User: How does a binder grip a site where small, partly nonpolar side chains lie beside several acidic ones? The target is a DUF1203 domain-containing protein from Actinomycetes, and the binder is a 67-residue minibinder.

Target sequence: MTFQIHAIPTADLTLIRATATEQITAEGGEPARCCLRDAVAGDDLLLANYEPPLPEGTPYRETGAVFVHAEPCAGPESTDRYPSDWHRRPQVLRAYDARGWIHPATTVHDGTDPESAIVKQLAEPGVAWIHSRNVAYGCYMFTITAAGGR

Starting binder: VSLLELLRRAFKLSAEEEERVREAIRNSNFSERRRKNIMEVIRIIRETGDPRLLRRFRKYLRKRFGI

Modelled complex:
Amino acid sequence: MTFQIHAIPTADLTLIRATATEQITAEGGEPARCCLRDAVAGDDLLLANYEPPLPEGTPYRETGAVFVHAEPCAGPESTDRYPSDWHRRPQVLRAYDARGWIHPATTVHDGTDPESAIVKQLAEPGVAWIHSRNVAYGCYMFTITAAGGR
Amino acid sequence: VSLLELLRRAFKLSAEEEERVREAIRNSNFSERRRKNIMEVIRIIRETGDPRLLRRFRKYLRKRFGI
């Protein structure tokens, strides 16, 4: 075990569910960040503006749209495997150092072996965590840390 | 416990702020689910002291209720 994946934390999900105004009936395939799965057609979703946590003071904080289920859901299927629905999709692996600055190990994988790409990137000196992001639209998908999370 | 009472307790609202909250509640249908989630956010903030969560919730309160 060399990495862990993190959906949006429960506290942040509770805030999103308390405050989001955009409720959408899923058409199917919308990537839900509460459970790291594609939504099923008919699911009740919220589309919310979300800023993934980074250390205070970094200029690299970003806010963008995420889908989450309007009701609490089962959460991710696992914490130590790449999300099963999201294989074969290109992603930016945006690496950060402990200050929350973008690390030069930042790369793109083509979706064929995302776990190998993650392990390789976490092995680079000074990488503290990773944000996986869509390539075209750049949307935040999930956070990745080394196994043990420390 | 009503949404107004939750906010009054958590944020020590002035009389004018209380009126803005009452007006916003009257003009919108706040679901029981949303009220429960707001109560839970307040509980989490109080228990953890998370300044990031508090900042985001205060931004929502200002936008939605003017407080």

Model: It has to cover nonpolar surface while making up for any water it strips from charged groups. Here the binder's helices 3 and 4 face a target helix and nearby strand and loop residues. All structures and binding effects that follow are computed predictions, not measurements. Each mutant is compared with the template, the best design so far.

User: Which direction does binding move with R52A?

Model: Downward, in the prediction, so the template is unchanged. Binder Arg52, on helix 4, forms a salt bridge with target Asp12 and rests against target Pro53. Alanine keeps no lasting contact, presumably because it lacks both the charge and the reach.

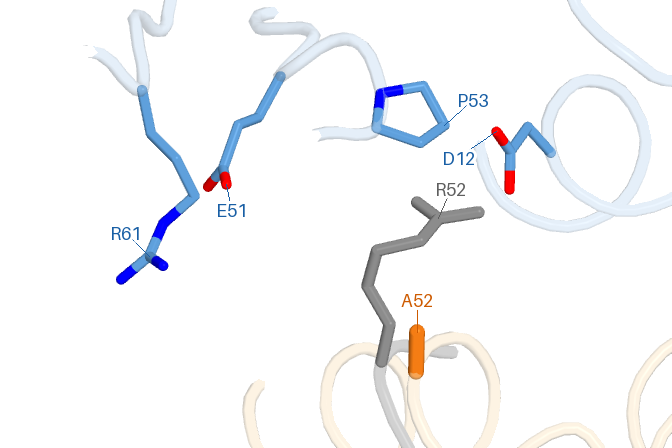
R52A near target Asp12, Glu51, Pro53 and Arg61, with the old side chain gray, the new one orange and target residues blue. Dashes in these pictures mark polar contacts in a single prediction; the text counts only contacts that most of the models share.

User: Would the N37D mutant bind weaker than the template, or stronger?

Model: Stronger, the prediction says, so it becomes the template. On helix 3, both side chains lie against target Arg17 and Ala18. Aspartate may suit the arginine's charge, though no salt bridge appears. Elsewhere, binder Arg52 gains a hydrogen bond to the backbone of target Glu51, and binder Leu53 shifts from target Leu15 to Asp12.

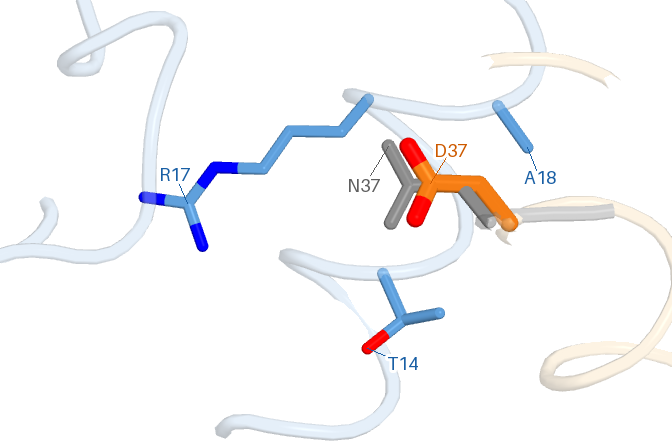
N37D beside target Thr14, Arg17 and Ala18.

User: What does R55N do to affinity?

Model: It lowers predicted affinity sharply and is dropped. Binder Arg55, on helix 4, forms salt bridges with target Glu51 and Glu56, and asparagine holds neither. Those pairings apparently far outweigh any repulsion from nearby target Arg61. Binder Arg52 also loses its hold on target Glu51.

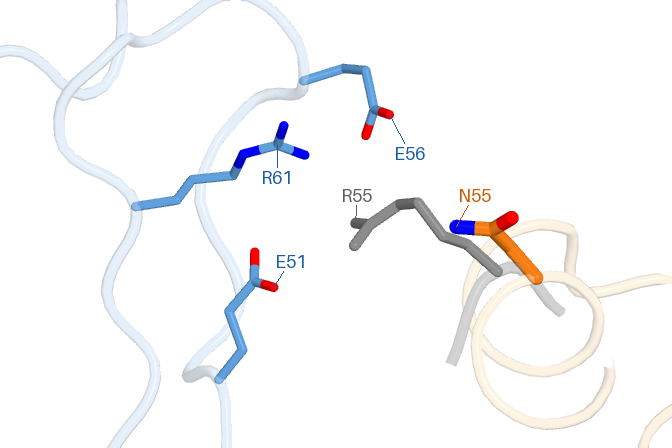
R55N with target Glu51, Glu56 and Arg61.

User: Which way does binding move with Y60H?

Model: Downward, as modelled, so tyrosine stays. Both rings, on helix 4, touch target Thr19, but the smaller, more polar histidine may cover it less well. Binder Arg56 also loses a hydrogen bond to the backbone of target Asn49.

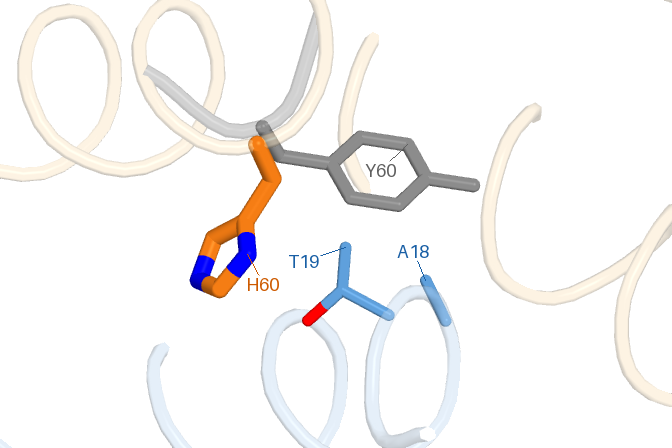
Y60H beside target Ala18 and Thr19.

User: Would D37L bind weaker or stronger?

Model: Stronger, by prediction, and Leu37 enters the template. Leucine meets the same target Arg17 and Ala18, so a negative charge is not required here. It probably fits the alanine methyl and the arginine's hydrocarbon stem better. Binder Arg33 also gains a hydrogen bond to the backbone of target Ala70.

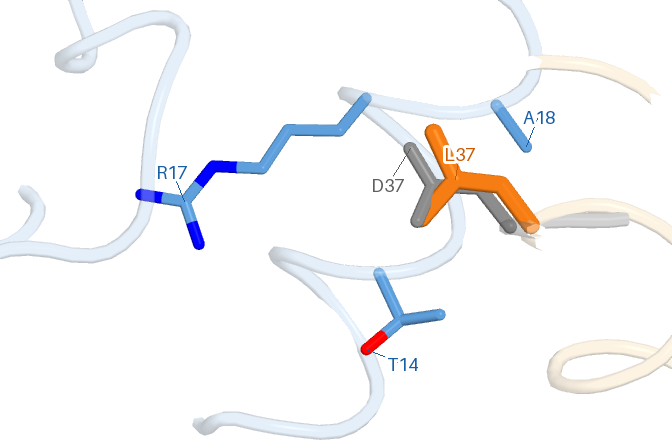
D37L with target Thr14, Arg17 and Ala18.

User: What does R33K do to affinity?

Model: Nothing meaningful; predicted affinity holds steady, and the template keeps Arg33. On helix 3, lysine preserves the salt bridge with target Glu71 but drops the backbone bond to target Ala70. That suggests this hydrogen bond adds little.

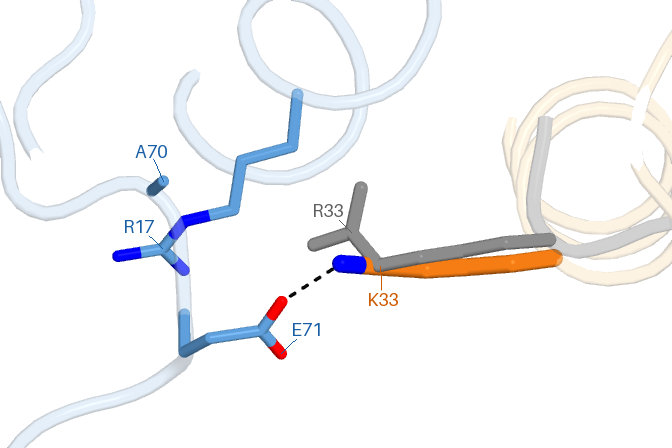
R33K near target Arg17, Ala70 and Glu71.

User: Where does binding move with I38M and Y60F together?

Model: Nowhere; the prediction stays about flat, and neither is kept. Methionine on helix 3 only grazes target Ala18, as isoleucine does, and phenylalanine retains tyrosine's contact with target Thr19. The hydroxyl looks dispensable, although the substitutions could be offsetting each other.

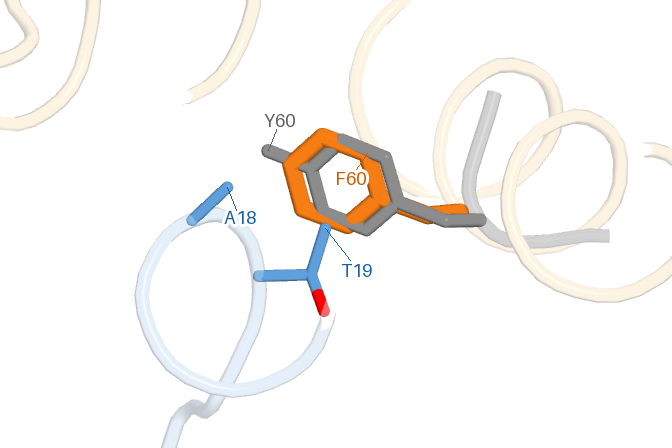
Y60F beside target Ala18 and Thr19.

User: Would the P51E mutant bind weaker or stronger?

Model: Weaker, as computed, so proline remains. Binder Pro51, on helix 4, leans on target Glu56, whereas glutamate finds no stable partner. An acidic side chain is probably unwelcome beside another, and replacing proline may also alter the local backbone.

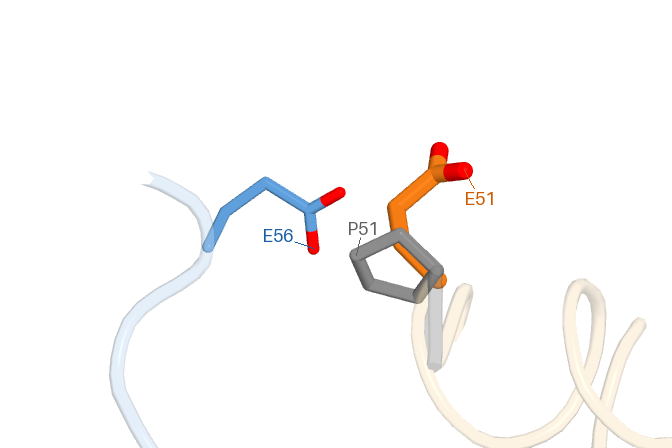
P51E near target Glu56.

User: What do A10K, I38L and Y60F together do to affinity?

Model: They raise predicted affinity, and all three join the template. Binder Leu38 settles against target Ala18, which isoleucine hardly reaches. Binder Lys10, on helix 1, brushes target Glu56, where alanine has no stable contact, and binder Phe60 stays on target Thr19. Closer packing and added positive charge are both plausible causes, but none of the three is tested alone.

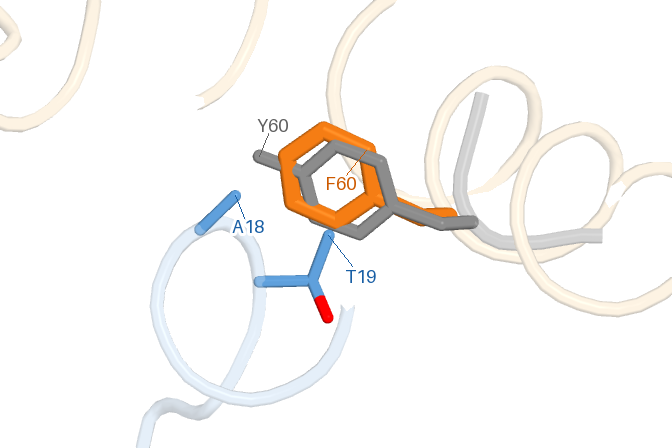
Y60F with target Ala18 and Thr19.

User: Which direction does binding move with V41L, L53Y and R56K?

Model: Downward, in the model, and none is kept. On helix 3, binder Val41 spans target Thr14 and Leu15, while leucine touches only Leu15. On helix 4, binder Lys56 lacks arginine's hydrogen bond to target Asn49. Binder Tyr53 adds contacts with target Ala11 and Leu15 and a hydrogen bond to Asp12, yet its neighbors Pro51 and Arg52 let go of target Glu56 and Glu51, respectively. The bulky ring may displace them, though the blame cannot be pinned on one substitution.

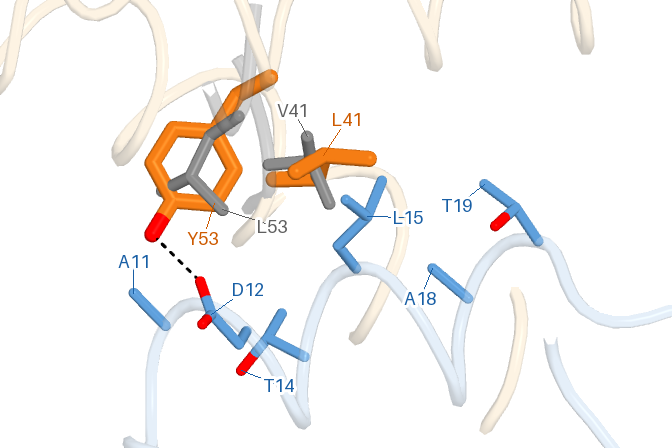
L53Y and V41L with target Ala11, Asp12, Thr14, Leu15, Ala18 and Thr19.

User: Would R35K bind weaker or stronger?

Model: Probably neither; the predictions are roughly equal, and the template keeps Arg35. Neither side chain at this helix 3 position makes a lasting contact with the target, which fits the lack of effect.

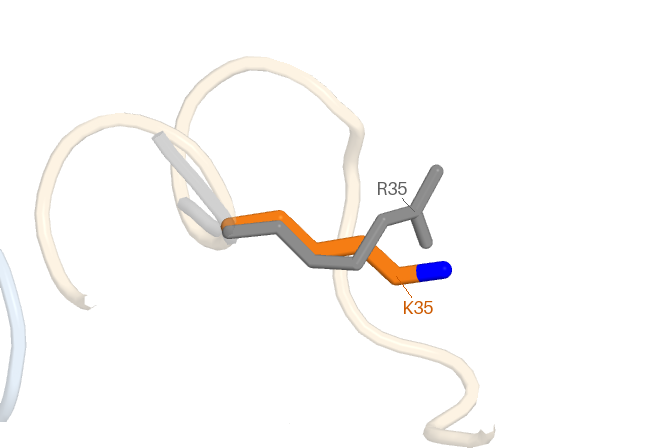
R35K, with no target residue close enough to be drawn.

User: What do R56K and F60H do to affinity?

Model: They lower it greatly, as predicted, and the template stands. Binder Lys56 touches target Leu15 and Glu51 but gives up the hydrogen bond to Asn49. Binder His60 still meets target Thr19, while binder Phe57 comes away from target Leu15. Both substitutions may contribute, since histidine at position 60 also fares worse than tyrosine when tried alone.

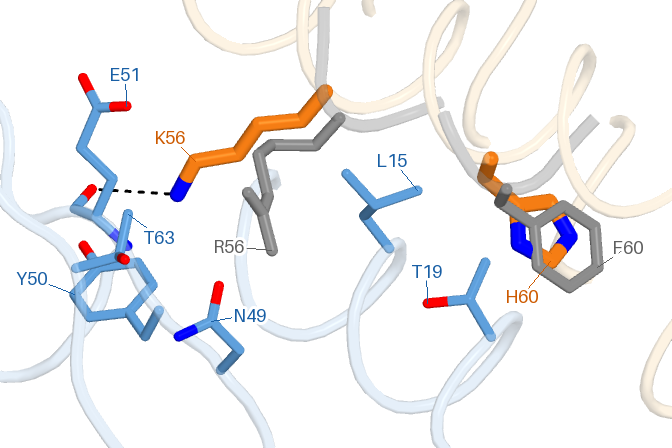
R56K and F60H near target Leu15, Thr19, Asn49 and Glu51.

User: Which way does binding move with P51E on the current template?

Model: Steeply downward, by prediction, so proline stays again. This time binder Glu51 sits close to target Glu56, and binder Asp50 approaches target Asp12. Repulsion within these acidic pairs could explain the larger penalty.

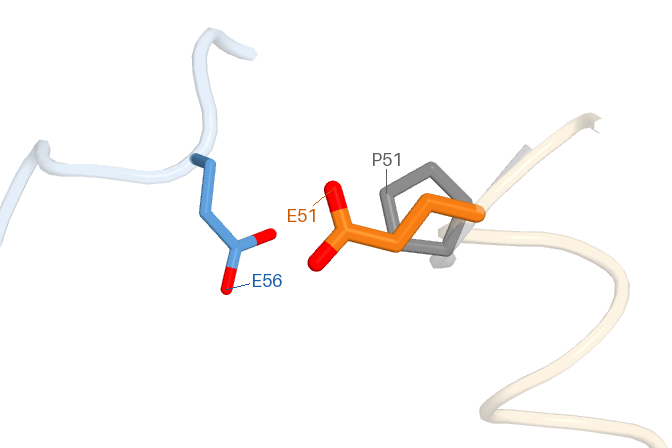
P51E beside target Glu56.

User: Would F57V bind weaker or stronger?

Model: Much weaker, as modelled, and it is discarded. On helix 4, both side chains reach target Leu15, but valine probably covers less of it and is less suited to a helix. Binder Ile44 also loses contact with target Thr14.

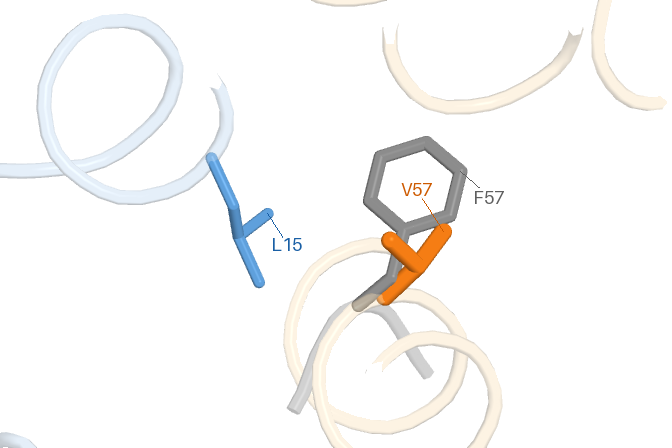
F57V beside target Leu15.

User: What do L37K and L38M do to affinity?

Model: They lower computed affinity, so both leucines remain. Binder Lys37 keeps the contacts with target Arg17 and Ala18 and adds a salt bridge to Glu71. However, binder Met38 scarcely reaches target Ala18, and binder Arg33 loses its bond to the backbone of target Ala70. The new ion pair apparently fails to repay those losses, though the two substitutions cannot be separated here.

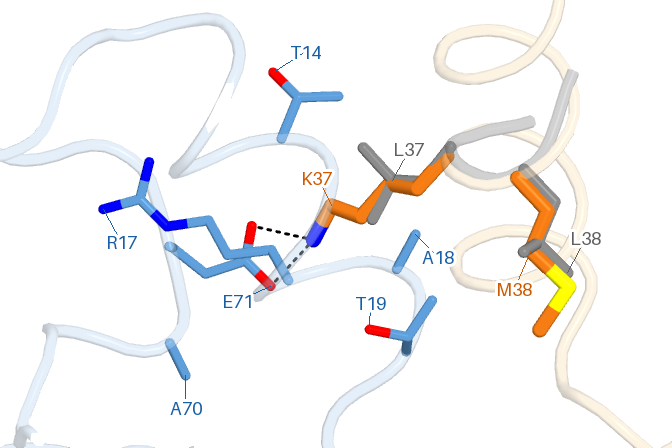
L37K and L38M near target Arg17, Ala18, Ala70 and Glu71.

User: Which direction does binding move with F11Y and L53I?

Model: Upward, in the prediction, and both enter the template. Binder Leu53 lies against charged target Asp12, whereas isoleucine meets target Ala11 and Leu15, likely better company for a hydrocarbon. On helix 1, binder Tyr11 just brushes target Glu56, where phenylalanine has no lasting contact. Binder Arg56 also settles against target Asn49. Neither substitution can take the credit alone.

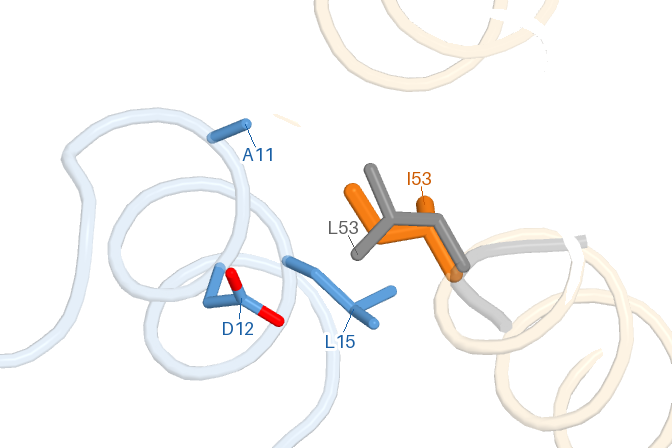
L53I with target Ala11, Asp12 and Leu15.

User: Would a mutant with L37Y, I53Y and F57Y bind weaker or stronger?

Model: Far weaker, as computed, and none is carried forward. Binder Tyr37 keeps leucine's contacts, but binder Tyr57 leaves target Leu15, and binder Tyr53 trades Leu15 for contact and a hydrogen bond with target Asp12. As in the earlier Tyr53 mutant, binder Pro51 and Arg52 release target Glu56 and Glu51. Uncovering the target leucine and disturbing these neighbors are likely costs, though each tyrosine's share is unknown.

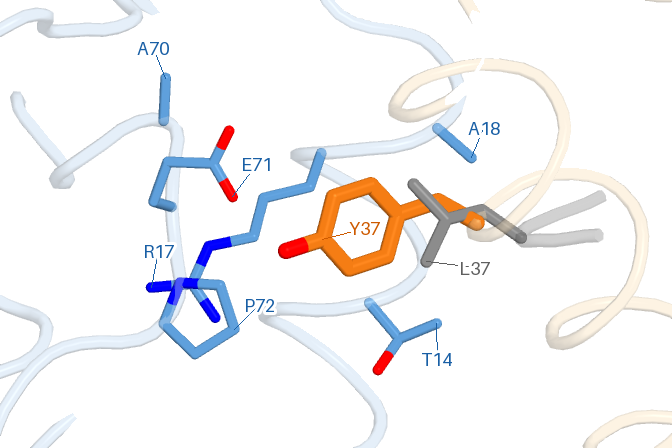
L37Y near target Thr14, Arg17, Ala18 and Glu71.

User: Which design comes out best overall?

Model: The template carrying A10K, F11Y, N37L, I38L, L53I and Y60F relative to the start. It is predicted to bind far better than the starting binder, and its interface is modelled with confidence.

Final binder: VSLLELLRRKYKLSAEEEERVREAIRNSNFSERRRKLLMEVIRIIRETGDPRILRRFRKFLRKRFGI

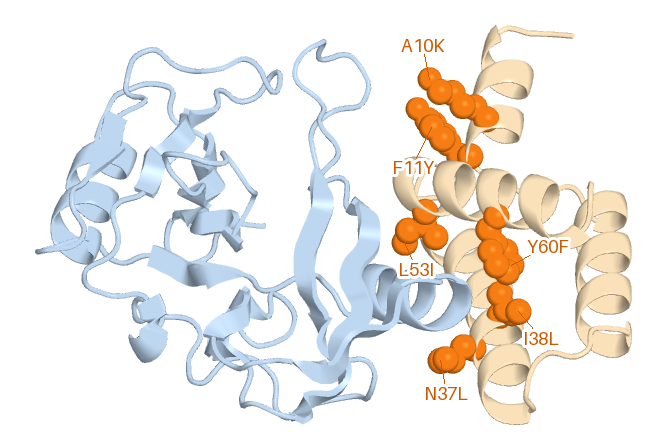
The final complex, with the target pale blue, the binder pale orange and side chains that differ from the start as orange spheres.

User: What does this target want from a binder?

Model: The predictions favor a nonpolar face against the target helix, bordered by positive charge. Binder Leu37 and Leu38 cover target Ala18, binder Val41, Ile44 and Ile53 share target Ala11, Thr14 and Leu15, and binder Phe57 supplies a large nonpolar ring on Leu15. Binder position 60 suits phenylalanine or tyrosine over target Thr19. The support for Leu38 and Ile53 comes only from combined substitutions.

At the border, binder Arg52 and Arg55 pair with target Asp12, Glu51 and Glu56, and binder Arg56 bonds to the backbone of target Asn49. Either arginine or lysine at binder position 33 serves target Glu71.

On the binder, the predictions disfavor removing the arginines at 52 or 55, replacing Pro51 with glutamate, shrinking Phe57 to valine and putting histidine at 60. Combinations containing Tyr53 or Lys56 also fare poorly. An added hydrogen bond or salt bridge does not appear to pay here when the surrounding packing is lost.